Client: The target is NAD(P)H-hydrate epimerase from Bacillota, an enzyme that helps repair damaged nicotinamide cofactors. The binder is a nanobody of 124 residues. Residues are numbered sequentially along each chain as shown.
Target sequence: MLAISCDEMKAMDRYAIDNIGIPSIVLMENAALRVIANIDMGSIDSFTIICGIGNNGGDGLTIARHLILKEKVVELFIIGDLDKGTKDFNINLNILNNMDVNYVHITDDRGLNDLKTSINNNKLIIDSIFGIGLTRDVKGLFYKAIDIINRHSKTILSVDIPSGLDGDTGEVLGISVKAKRTVTFHRVKKGMMNNKDYTGEIIVEDIGIPGKATQKILQQSL
Starting binder sequence: QVQLQESGGGLVQAGGSLRLSCAASGRTLSGYAVGWFRQAPGKEREFVAAIYGSGGRTYDADSVKGRFAISRDNAKNTVYLQMNSLKPEDTAVYYCAAAFGAVIVFRAEAYKYWGQGTQVTVSS

The predicted pose of the binder on its target:
């Protein structure tokens, strides 16, 4: 299986949504269910989930909802400007709000300290901060959050790609999560190859993107 | 609607024990996270201990770890805080609080329903 660029992955998504007609929220739901399928629910009953405000964060909110419905301990953290959330992120955040699910919006050192406390008390840490859209070095509160995750977590699962890793080059953009496992969607991204110190074990999950979308984009790239 | 009533407070000598009760009415506490918070005069309210809404897990503040134990009796719709080896610095009004489902149990802001509080005074 050939590793793909971030632009190829985005184009496959766009084709599946715009040309084939799969609503983007359906792909996000599938992605969350595939991540959960890779969790040993018999031994893991407590979770800290950290979400950015993009679609990688939306995946994390969706994972949180399903784990809550399975009666797991879920402690949810959101970092980033909530006024700039993507459409699908906002849909899933609104669902959680309507379920009266509480979360911490990290805006300062208090939020960071709460994250550290949560990480020390929970068995699995789910990194859903940045996906393949990250193009600049991680700074500020995001840097501090990832530093806490790396220093205090026993086991980290990254959603799609470790937050802070460049999906094309594999370079660390300021700081990157050091995951034990990464569940990536549809295809391995080029930057994940030969990066086991950051990705850990890579698991590729099918989220329902049709082969027509994959073939169309890869043929155009040739 | 959940209504909470604390009981079991009082005056106790240092080194002694008390058991606080948080009895709920209106709805069952099944599925609710329940936390104990305390506030001493002139200080901000602080987290003491919590029991999660699912799985029976508990979480204790460092200042009370090993001395306090939180438990739940669903048949009586009541949560208990067993307080052992009490110290003068444990003197405070103790509040129980409840929130349904998944919450950050050590944050007071996570809780929607609060009791009126019960005074615990530990003399030297």
């Amino acid at each position: 299986m050939l590793a793909i660029s971030c632009d190829e992955m985005k184009a496959m998504d766009r084709y599946a949504i715009d040309n084939i007609g799969i609503p983007s929220i359906v792909l996000m739901e599938n992605a969350a269910l595939r991540v959960i399928a890779n969790i040993d629910m018999g031994s893991i009953d407590s979770f800290t989930i950290i979400c950015g405000i993009g679609n990688n964060g939306g995946d994390g909110l969706t994972i949180a909802r399903h784990l809550i419905l399975k009666e797991k301990v879920v402690e949810l953290f959101i970092i980033g400007d909530l006024d700039k959330g993507t459409k699908d992120f906002n849909i899933n955040l609104n669902i959680l709000n309507n379920m009266d699910v509480n979360y911490v919006h990290i805006t300062d050192d208090r939020g960071l300290n709460d994250l550290k406390t949560s990480i020390n008390n929970n068995k699995l840490i789910i990194d859903s901060i940045f996906g393949i859209g990250l193009t600049r070095d991680v700074k500020g509160l995001f840097y501090k959050a990832i530093d806490i995750i790396n220093r205090h977590s026993k086991t980290i699962l990254s959603v799609d790609i470790p937050s802070g890793l460049d999906g094309d080059t594999g370079e660390v953009l300021g700081i990157s999560v050091k995951a034990k496992r990464t569940v990536t969607f549809h295809r391995v991204k080029k930057g994940m190859m030969n990066n086991k110190d950051y990705t850990g074990e890579i698991i590729v999950e099918d989220i329902g993107i049709p082969g027509k979308a994959t073939q169309k984009i890869l043929q155009q790239s040739l | 609607q959940v209504q909470l009533q604390e009981s079991g407070g009082g005056l106790v000598q240092a080194g002694g024990s008390l058991r606080l009760s948080c009895a709920a009415s209106g709805r069952t506490l099944s599925g609710y996270a329940v936390g104990w918070f305390r506030q001493a005069p002139g200080k901000e309210r602080e987290f003491v201990a919590a029991i999660y809404g699912s799985g029976g897990r508990t979480y204790d503040a460092d200042s009370v770890k090993g001395r306090f134990a939180i438990s739940r009796d669903n048949a009586k719709n009541t949560v208990y805080l067993q307080m052992n080896s009490l110290k003068p610095e444990d003197t405070a009004v103790y509040y129980c609080a409840a929130a349904f489902g998944a919450v950050i149990v050590f944050r007071a802001e996570a809780y929607k329903y609060w009791g009126q509080g019960t005074q615990v005074t530990v003399s030297s």
How does the starting design sit?

Consultant: Structures and binding effects alike are computed here, not observed. In the model, CDR2 and CDR3 do most of the work. From CDR2, binder Tyr52 packs on the target's Val73 and hydrogen-bonds to Glu75, Ser54 bonds to the backbone of Glu71, and Arg57 reaches Asn121 and Asn122. From CDR3, Ile104 packs on the target's Glu75, Phe77 and Val104, and Phe106 lies against Asp114 and Thr117. Binder Arg107, Glu109 and Lys112 form salt bridges with target Asp114, Arg110 and Asp100 respectively.

Client: The first variant is p.Phe100Tyr + p.Ile104Leu + p.Ala110Gln, all in CDR3. Phe100 only grazes the target's Asp100, Ile104 packs as you describe, and Ala110 packs on target Asn102. Does the variant leave binding unchanged?

Consultant: No, predicted binding goes up, and this becomes the running best. Tyr100 now packs on target Ile68, and Leu104 keeps its contacts while adding Asp114. Gln110 touches Asn102, Tyr103 and Val104 only lightly. The extra side-chain contact plausibly helps, but the changes come together, so none can be credited alone.

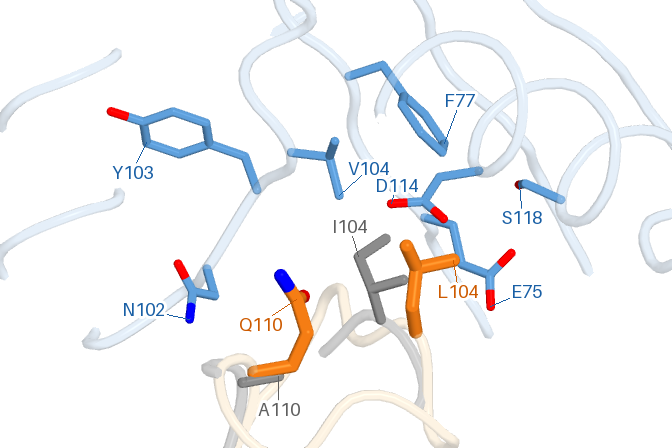
Close-up of p.Ile104Leu and p.Ala110Gln, with the old side chains gray, the new ones orange and target residues, including Glu75, Phe77, Asn102 and Val104, blue. Each close-up shows one of several predicted models, with close polar atoms joined by dashes; the discussion ignores those that don't recur across predictions.

Client: Next is p.Phe106Tyr, in CDR3. In the running best, Phe106 packs on the target's Thr117. If the binder carried this change, would its binding get stronger?

Consultant: Yes, much stronger by prediction, and the change is carried forward. Tyr106 still packs on Thr117, and now also packs on and hydrogen-bonds to target Asp114. The likely reason is the added hydroxyl, which gives an aromatic ring a polar partner in the acid. Nearby, Ala102 loses its packing on target Glu75 and Leu76, evidently a tolerable cost.

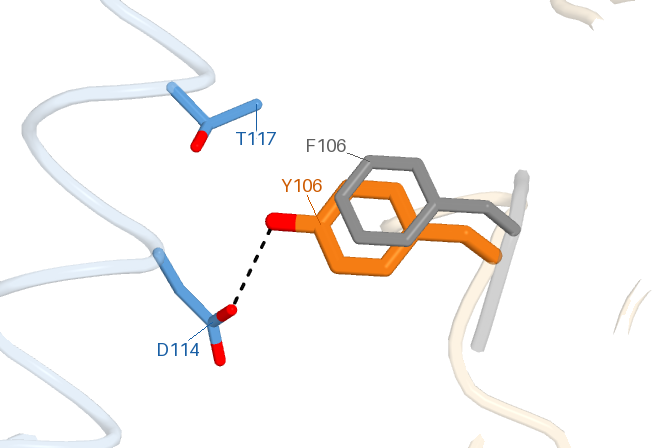
Close-up of p.Phe106Tyr beside target residues Asp114 and Thr117.

Client: Now p.Tyr52Phe, in CDR2. Tyr52 packs on the target's Val73. Could you estimate whether the change strengthens, weakens or preserves binding?

Consultant: Strengthens, by this prediction, and it joins the running best. Phe52 packs on Val73 just as Tyr52 does. Losing the hydroxyl probably suits a greasy neighbour like valine. Other contacts rearrange: Ser54 gains a backbone-to-backbone hydrogen bond with target Glu71, Arg57 packs on Val73 and Tyr100 packs on Met99, while Gln110 gives up a hydrogen bond to the backbone of Tyr103.

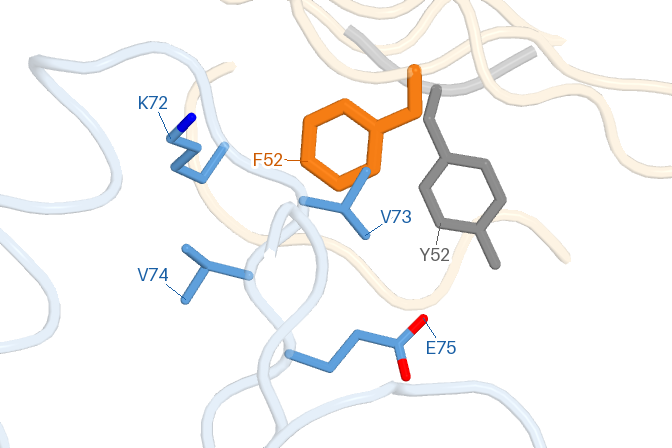
Close-up of p.Tyr52Phe near target residues Lys72, Val73, Val74 and Glu75.

Client: The same position again: p.Phe52Trp, where Phe52 packs on target Val73. Is this a favourable change for binding?

Consultant: No, it is predicted to be strongly unfavourable, so the running best stands. Trp52 still packs on Val73, but binder Val103 loses its backbone-to-backbone hydrogen bond with target Val74. Tryptophan is larger than phenylalanine, and that extra size may disturb the neighbouring fit.

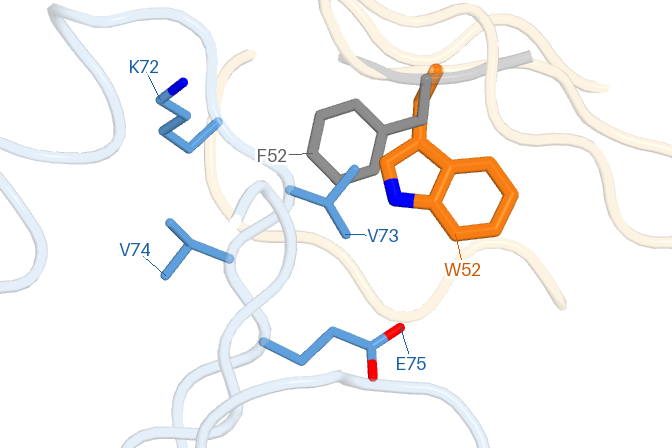
Close-up of p.Phe52Trp near target residues Lys72, Val73, Val74 and Glu75.

Client: Then p.Ser54Ile + p.Tyr106Pro + p.Tyr113Trp. Ser54 makes two hydrogen bonds with target Glu71, one backbone to backbone and one from its side chain to the target backbone. Tyr106 bonds to Asp114 and packs on Thr117, and Tyr113 only brushes Asp100. What does the variant do to binding?

Consultant: It impairs binding badly, by prediction, and is dropped. Ile54 packs on Glu71 without either hydrogen bond, while Pro106 and Trp113 have no steady contact with the target. Isoleucine and proline side chains cannot hydrogen-bond as serine and tyrosine do, which probably matters, though the three changes cannot be separated here.

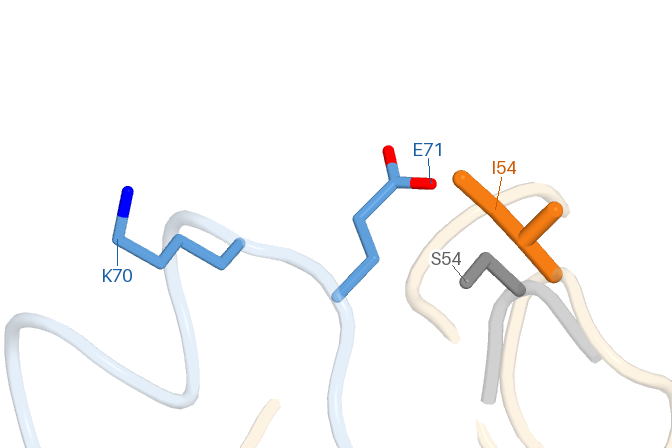
Close-up of p.Ser54Ile near target residues Lys70 and Glu71.

Client: True or false: p.Ser30His + p.Ala99Gln + p.Tyr100Asp would boost affinity for the target? Ser30, in CDR1, grazes Glu71, Ala99 grazes Asn102, and Tyr100 packs on Ile68, Met99 and Val101.

Consultant: False; predicted affinity drops sharply, and the running best is kept. The model gives no reliable placement for this variant, so there are no new contacts to read. One plausible factor is a small charged side chain replacing an aromatic ring beside mostly nonpolar target residues, but the other two changes may contribute.

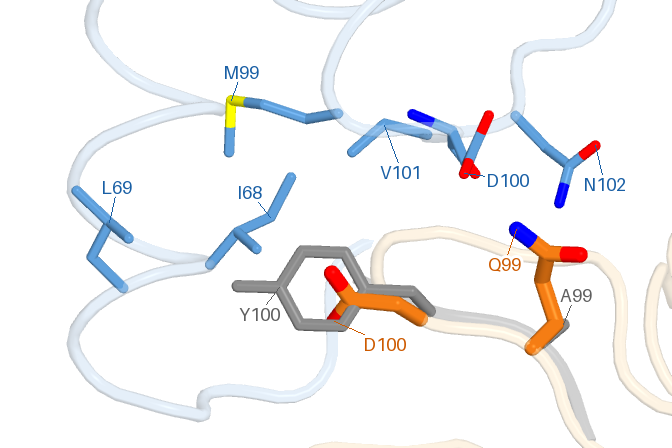
Close-up of p.Tyr100Asp and p.Ala99Gln, laid onto the earlier design's pose, near target residues Ile68, Met99, Val101 and Asn102.

Client: Consider p.Gly31Arg, in CDR1. Gly31 has only slight contact with the target's Glu71. Does the change leave binding unchanged?

Consultant: No, predicted binding goes down by a wide margin, and the variant is set aside. Arg31 does pack on Glu71 and form a salt bridge with it. However, Ser54 loses its backbone-to-backbone hydrogen bond with that same residue, and Arg57 no longer packs on Val73 or Asn121. The long side chain may gain its salt bridge at the expense of CDR2's fit.

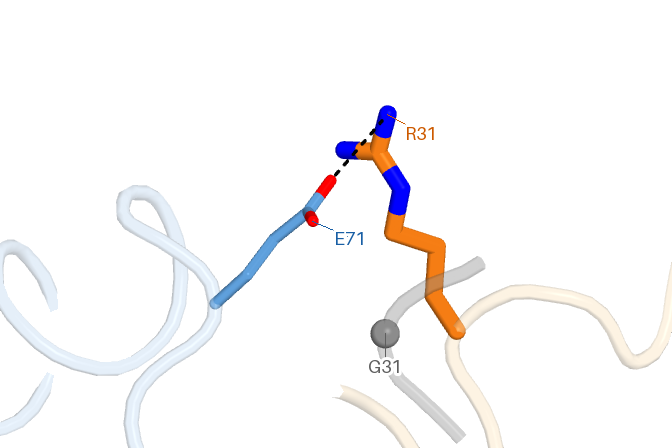
Close-up of p.Gly31Arg beside target residue Glu71.

Client: If the binder carried p.Tyr100Arg, would its binding get stronger? Tyr100 packs on the target's Ile68, Met99 and Val101.

Consultant: No, it would weaken greatly instead, according to the prediction, so Tyr100 stays. Arg100 makes only faint contact with Met99, Asp100 and Val101. Arg57 also stops packing on Val73, and Tyr106 on Thr117. A charged, non-aromatic chain is probably a poor replacement for a ring among nonpolar side chains, even with an acid nearby.

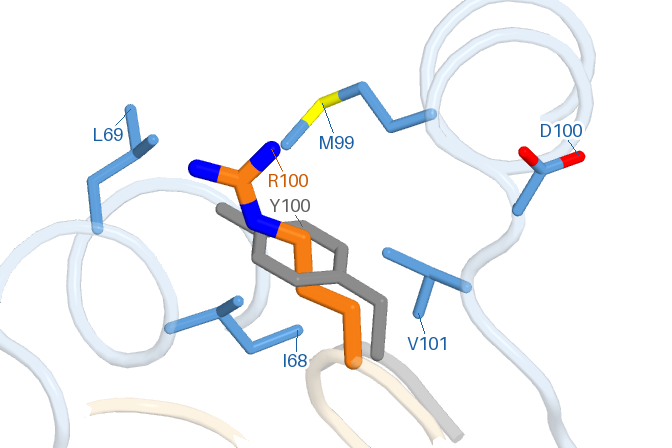
Close-up of p.Tyr100Arg near target residues Ile68, Leu69, Met99, Asp100 and Val101.

Client: Now p.Tyr100Phe + p.Leu104Ile + p.Gln110Ala. Tyr100 packs as before, and Leu104 packs on target Glu75, Phe77, Val104 and Asp114. Gln110 packs on Asn102 and hydrogen-bonds to it through its own backbone. What is your estimate: strengthens, weakens or preserves?

Consultant: Weakens, and heavily, by this prediction; the running best is unchanged. Phe100 keeps only Ile68, Ile104 loses Asp114, and Ala110 retains the backbone hydrogen bond but not the packing. The reduced side-chain contact fits the result, but this variant cannot show which change matters most.

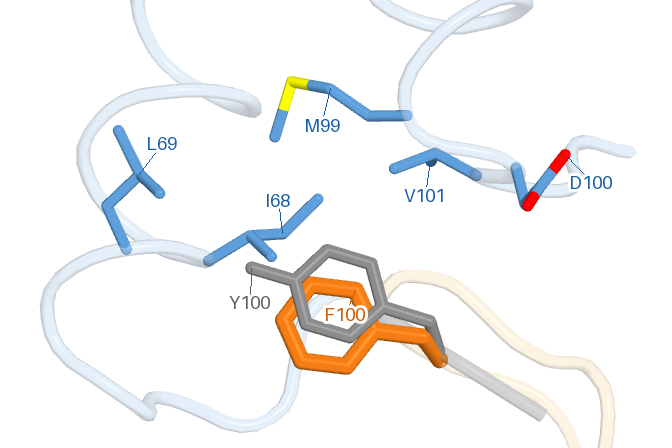
Close-up of p.Tyr100Phe near target residues Ile68, Leu69, Met99, Asp100 and Val101.

Client: Is p.Gly31Asp + p.Ser54Thr + p.Ala102Val favourable for binding? Gly31 grazes Glu71, and Ser54 holds its two hydrogen bonds there. Ala102 packs on target Val74 and makes backbone hydrogen bonds with Asn102.

Consultant: No, it is predicted to be very unfavourable, and nothing is carried forward. The model cannot place this variant dependably, so its contacts remain unknown. All three replacements are larger than the originals, and crowding is a reasonable suspicion, but no single change can be blamed.

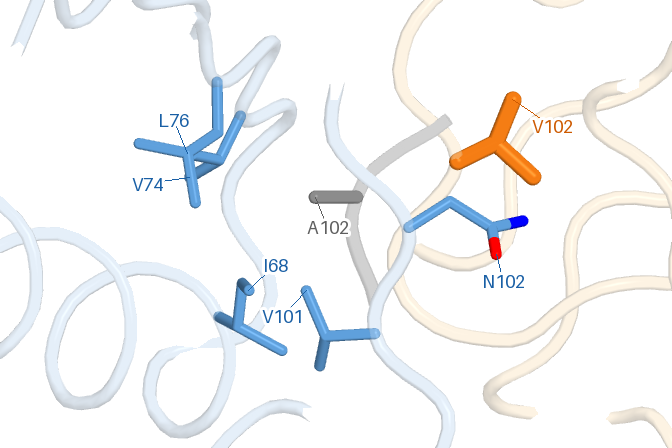
Close-up of p.Ala102Val near target residues Ile68, Val74, Leu76, Val101 and Asn102.

Client: On its own, what does p.Ser54Gln do to binding? Ser54 still has both hydrogen bonds with target Glu71.

Consultant: It is predicted to impair binding severely, so Ser54 remains. Gln54 packs on Glu71 but makes neither hydrogen bond, and Arg57 loses its packing on Val73. Glutamine is polar too, so its greater size is the likelier problem. New contacts from Tyr106 to Asp114 and from Gln110 to the backbone of Tyr103 do not make up for it.

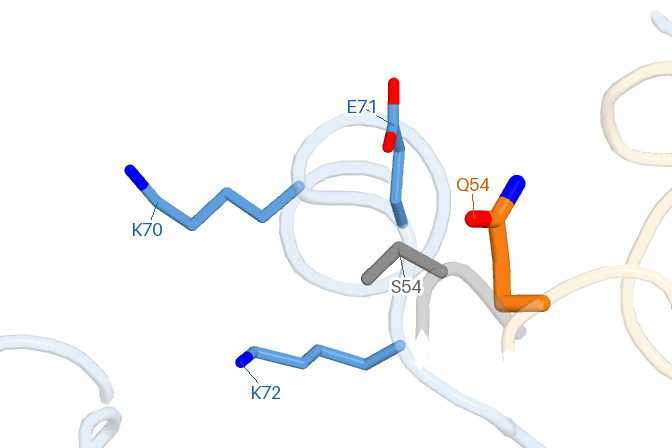
Close-up of p.Ser54Gln near target residues Lys70, Glu71 and Lys72.

Client: True or false: p.Gln110Ala alone would boost affinity for the target? Gln110 packs on Asn102 and hydrogen-bonds to it through its backbone.

Consultant: False; predicted affinity falls steeply, and Gln110 is retained. Ala110 keeps the backbone hydrogen bond but loses the packing. Ser54's backbone-to-backbone bond with Glu71 also goes, as does Tyr100's packing on Met99. Alanine's short side chain probably leaves too little contact here. This single change is enough for a large predicted loss.

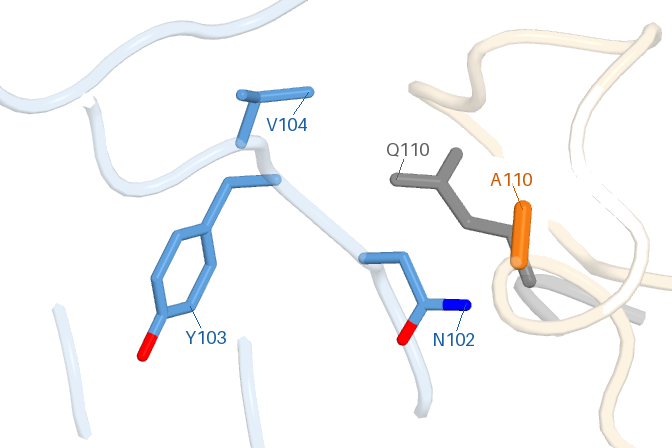
Close-up of p.Gln110Ala near target residues Asn102, Tyr103 and Val104.

Client: Does p.Tyr106Asp leave binding unchanged? Tyr106 hydrogen-bonds to the target's Asp114 and packs on Thr117.

Consultant: No, predicted binding goes down dramatically, and the running best holds. Asp106 finds no steady contact, the whole pose shifts, and contacts from Ser54, Arg57 and Tyr100 are lost. Placing a negative charge near the negatively charged Asp114 is a likely cause, along with the loss of the ring.

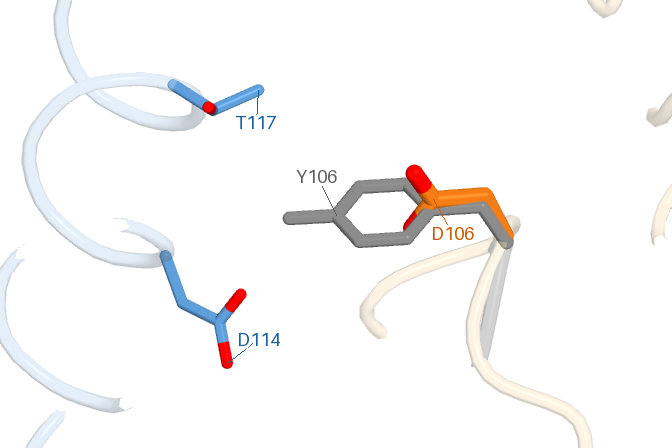
Close-up of p.Tyr106Asp beside target residues Asp114 and Thr117.

Client: And if the binder carried p.Tyr106Ile instead, with the same contacts at stake, would its binding get stronger?

Consultant: No, the prediction is that it would weaken substantially, so Tyr106 stays. The model has no trustworthy pose to read contacts from. Isoleucine has neither an aromatic ring nor a hydroxyl, so it probably cannot replace what tyrosine offers Asp114 and Thr117.

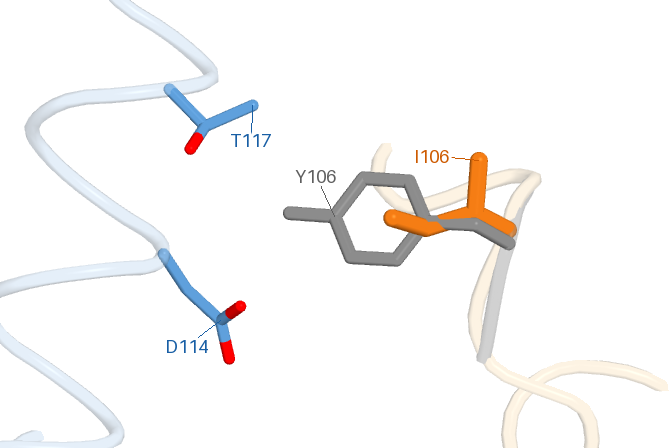
Close-up of p.Tyr106Ile, laid onto the earlier design's pose, beside target residues Asp114 and Thr117.

Client: Which design is the overall best, then?

Consultant: It is the starting design plus p.Tyr52Phe + p.Phe100Tyr + p.Ile104Leu + p.Phe106Tyr + p.Ala110Gln, predicted to bind far better than the start.
Final binder sequence: QVQLQESGGGLVQAGGSLRLSCAASGRTLSGYAVGWFRQAPGKEREFVAAIFGSGGRTYDADSVKGRFAISRDNAKNTVYLQMNSLKPEDTAVYYCAAAYGAVLVYRAEQYKYWGQGTQVTVSS

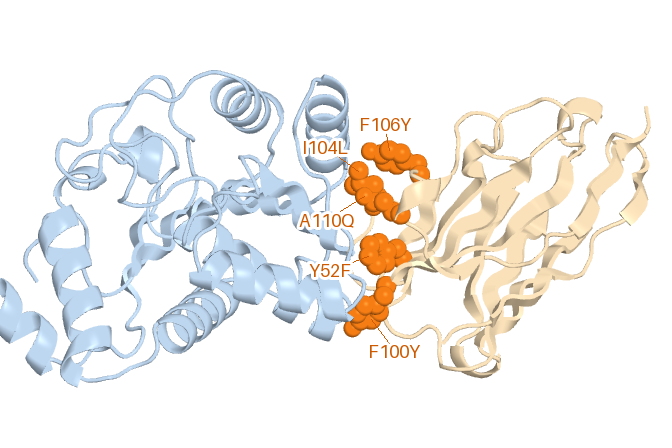
The whole final complex, with the target pale blue, the binder pale orange and the side chains that differ from the start shown as orange spheres.

Client: What does this target want from a binder?

Consultant: The predictions favour an aromatic side chain with a hydroxyl at position 106, where tyrosine meets target Asp114 and Thr117; phenylalanine, aspartate and isoleucine all fare much worse. At 52 they favour phenylalanine against Val73, over both tyrosine and the larger tryptophan. At 54, small, polar serine suits Glu71: glutamine alone is costly, and isoleucine and threonine appear only in failing combinations.

At 100, tyrosine suits the patch of Ile68, Met99 and Val101. Arginine is clearly disfavoured, while the cases against aspartate and phenylalanine rest on combined changes. At 110, glutamine is favoured over alanine for its contact with Asn102. Leucine at 104 looks suitable against Glu75, Phe77, Val104 and Asp114, but its advantage over isoleucine is never isolated.

Glycine at 31 is best left alone, since even an arginine that gains a salt bridge costs binding in the model. Alanine at 102 is also worth keeping, though valine is tried only alongside other changes. The salt bridges from Arg107, Glu109 and Lys112 persist in the final model, but those positions are never varied, so their importance remains an inference. Above all, the predictions advise against buying one new contact at the expense of the surrounding fit.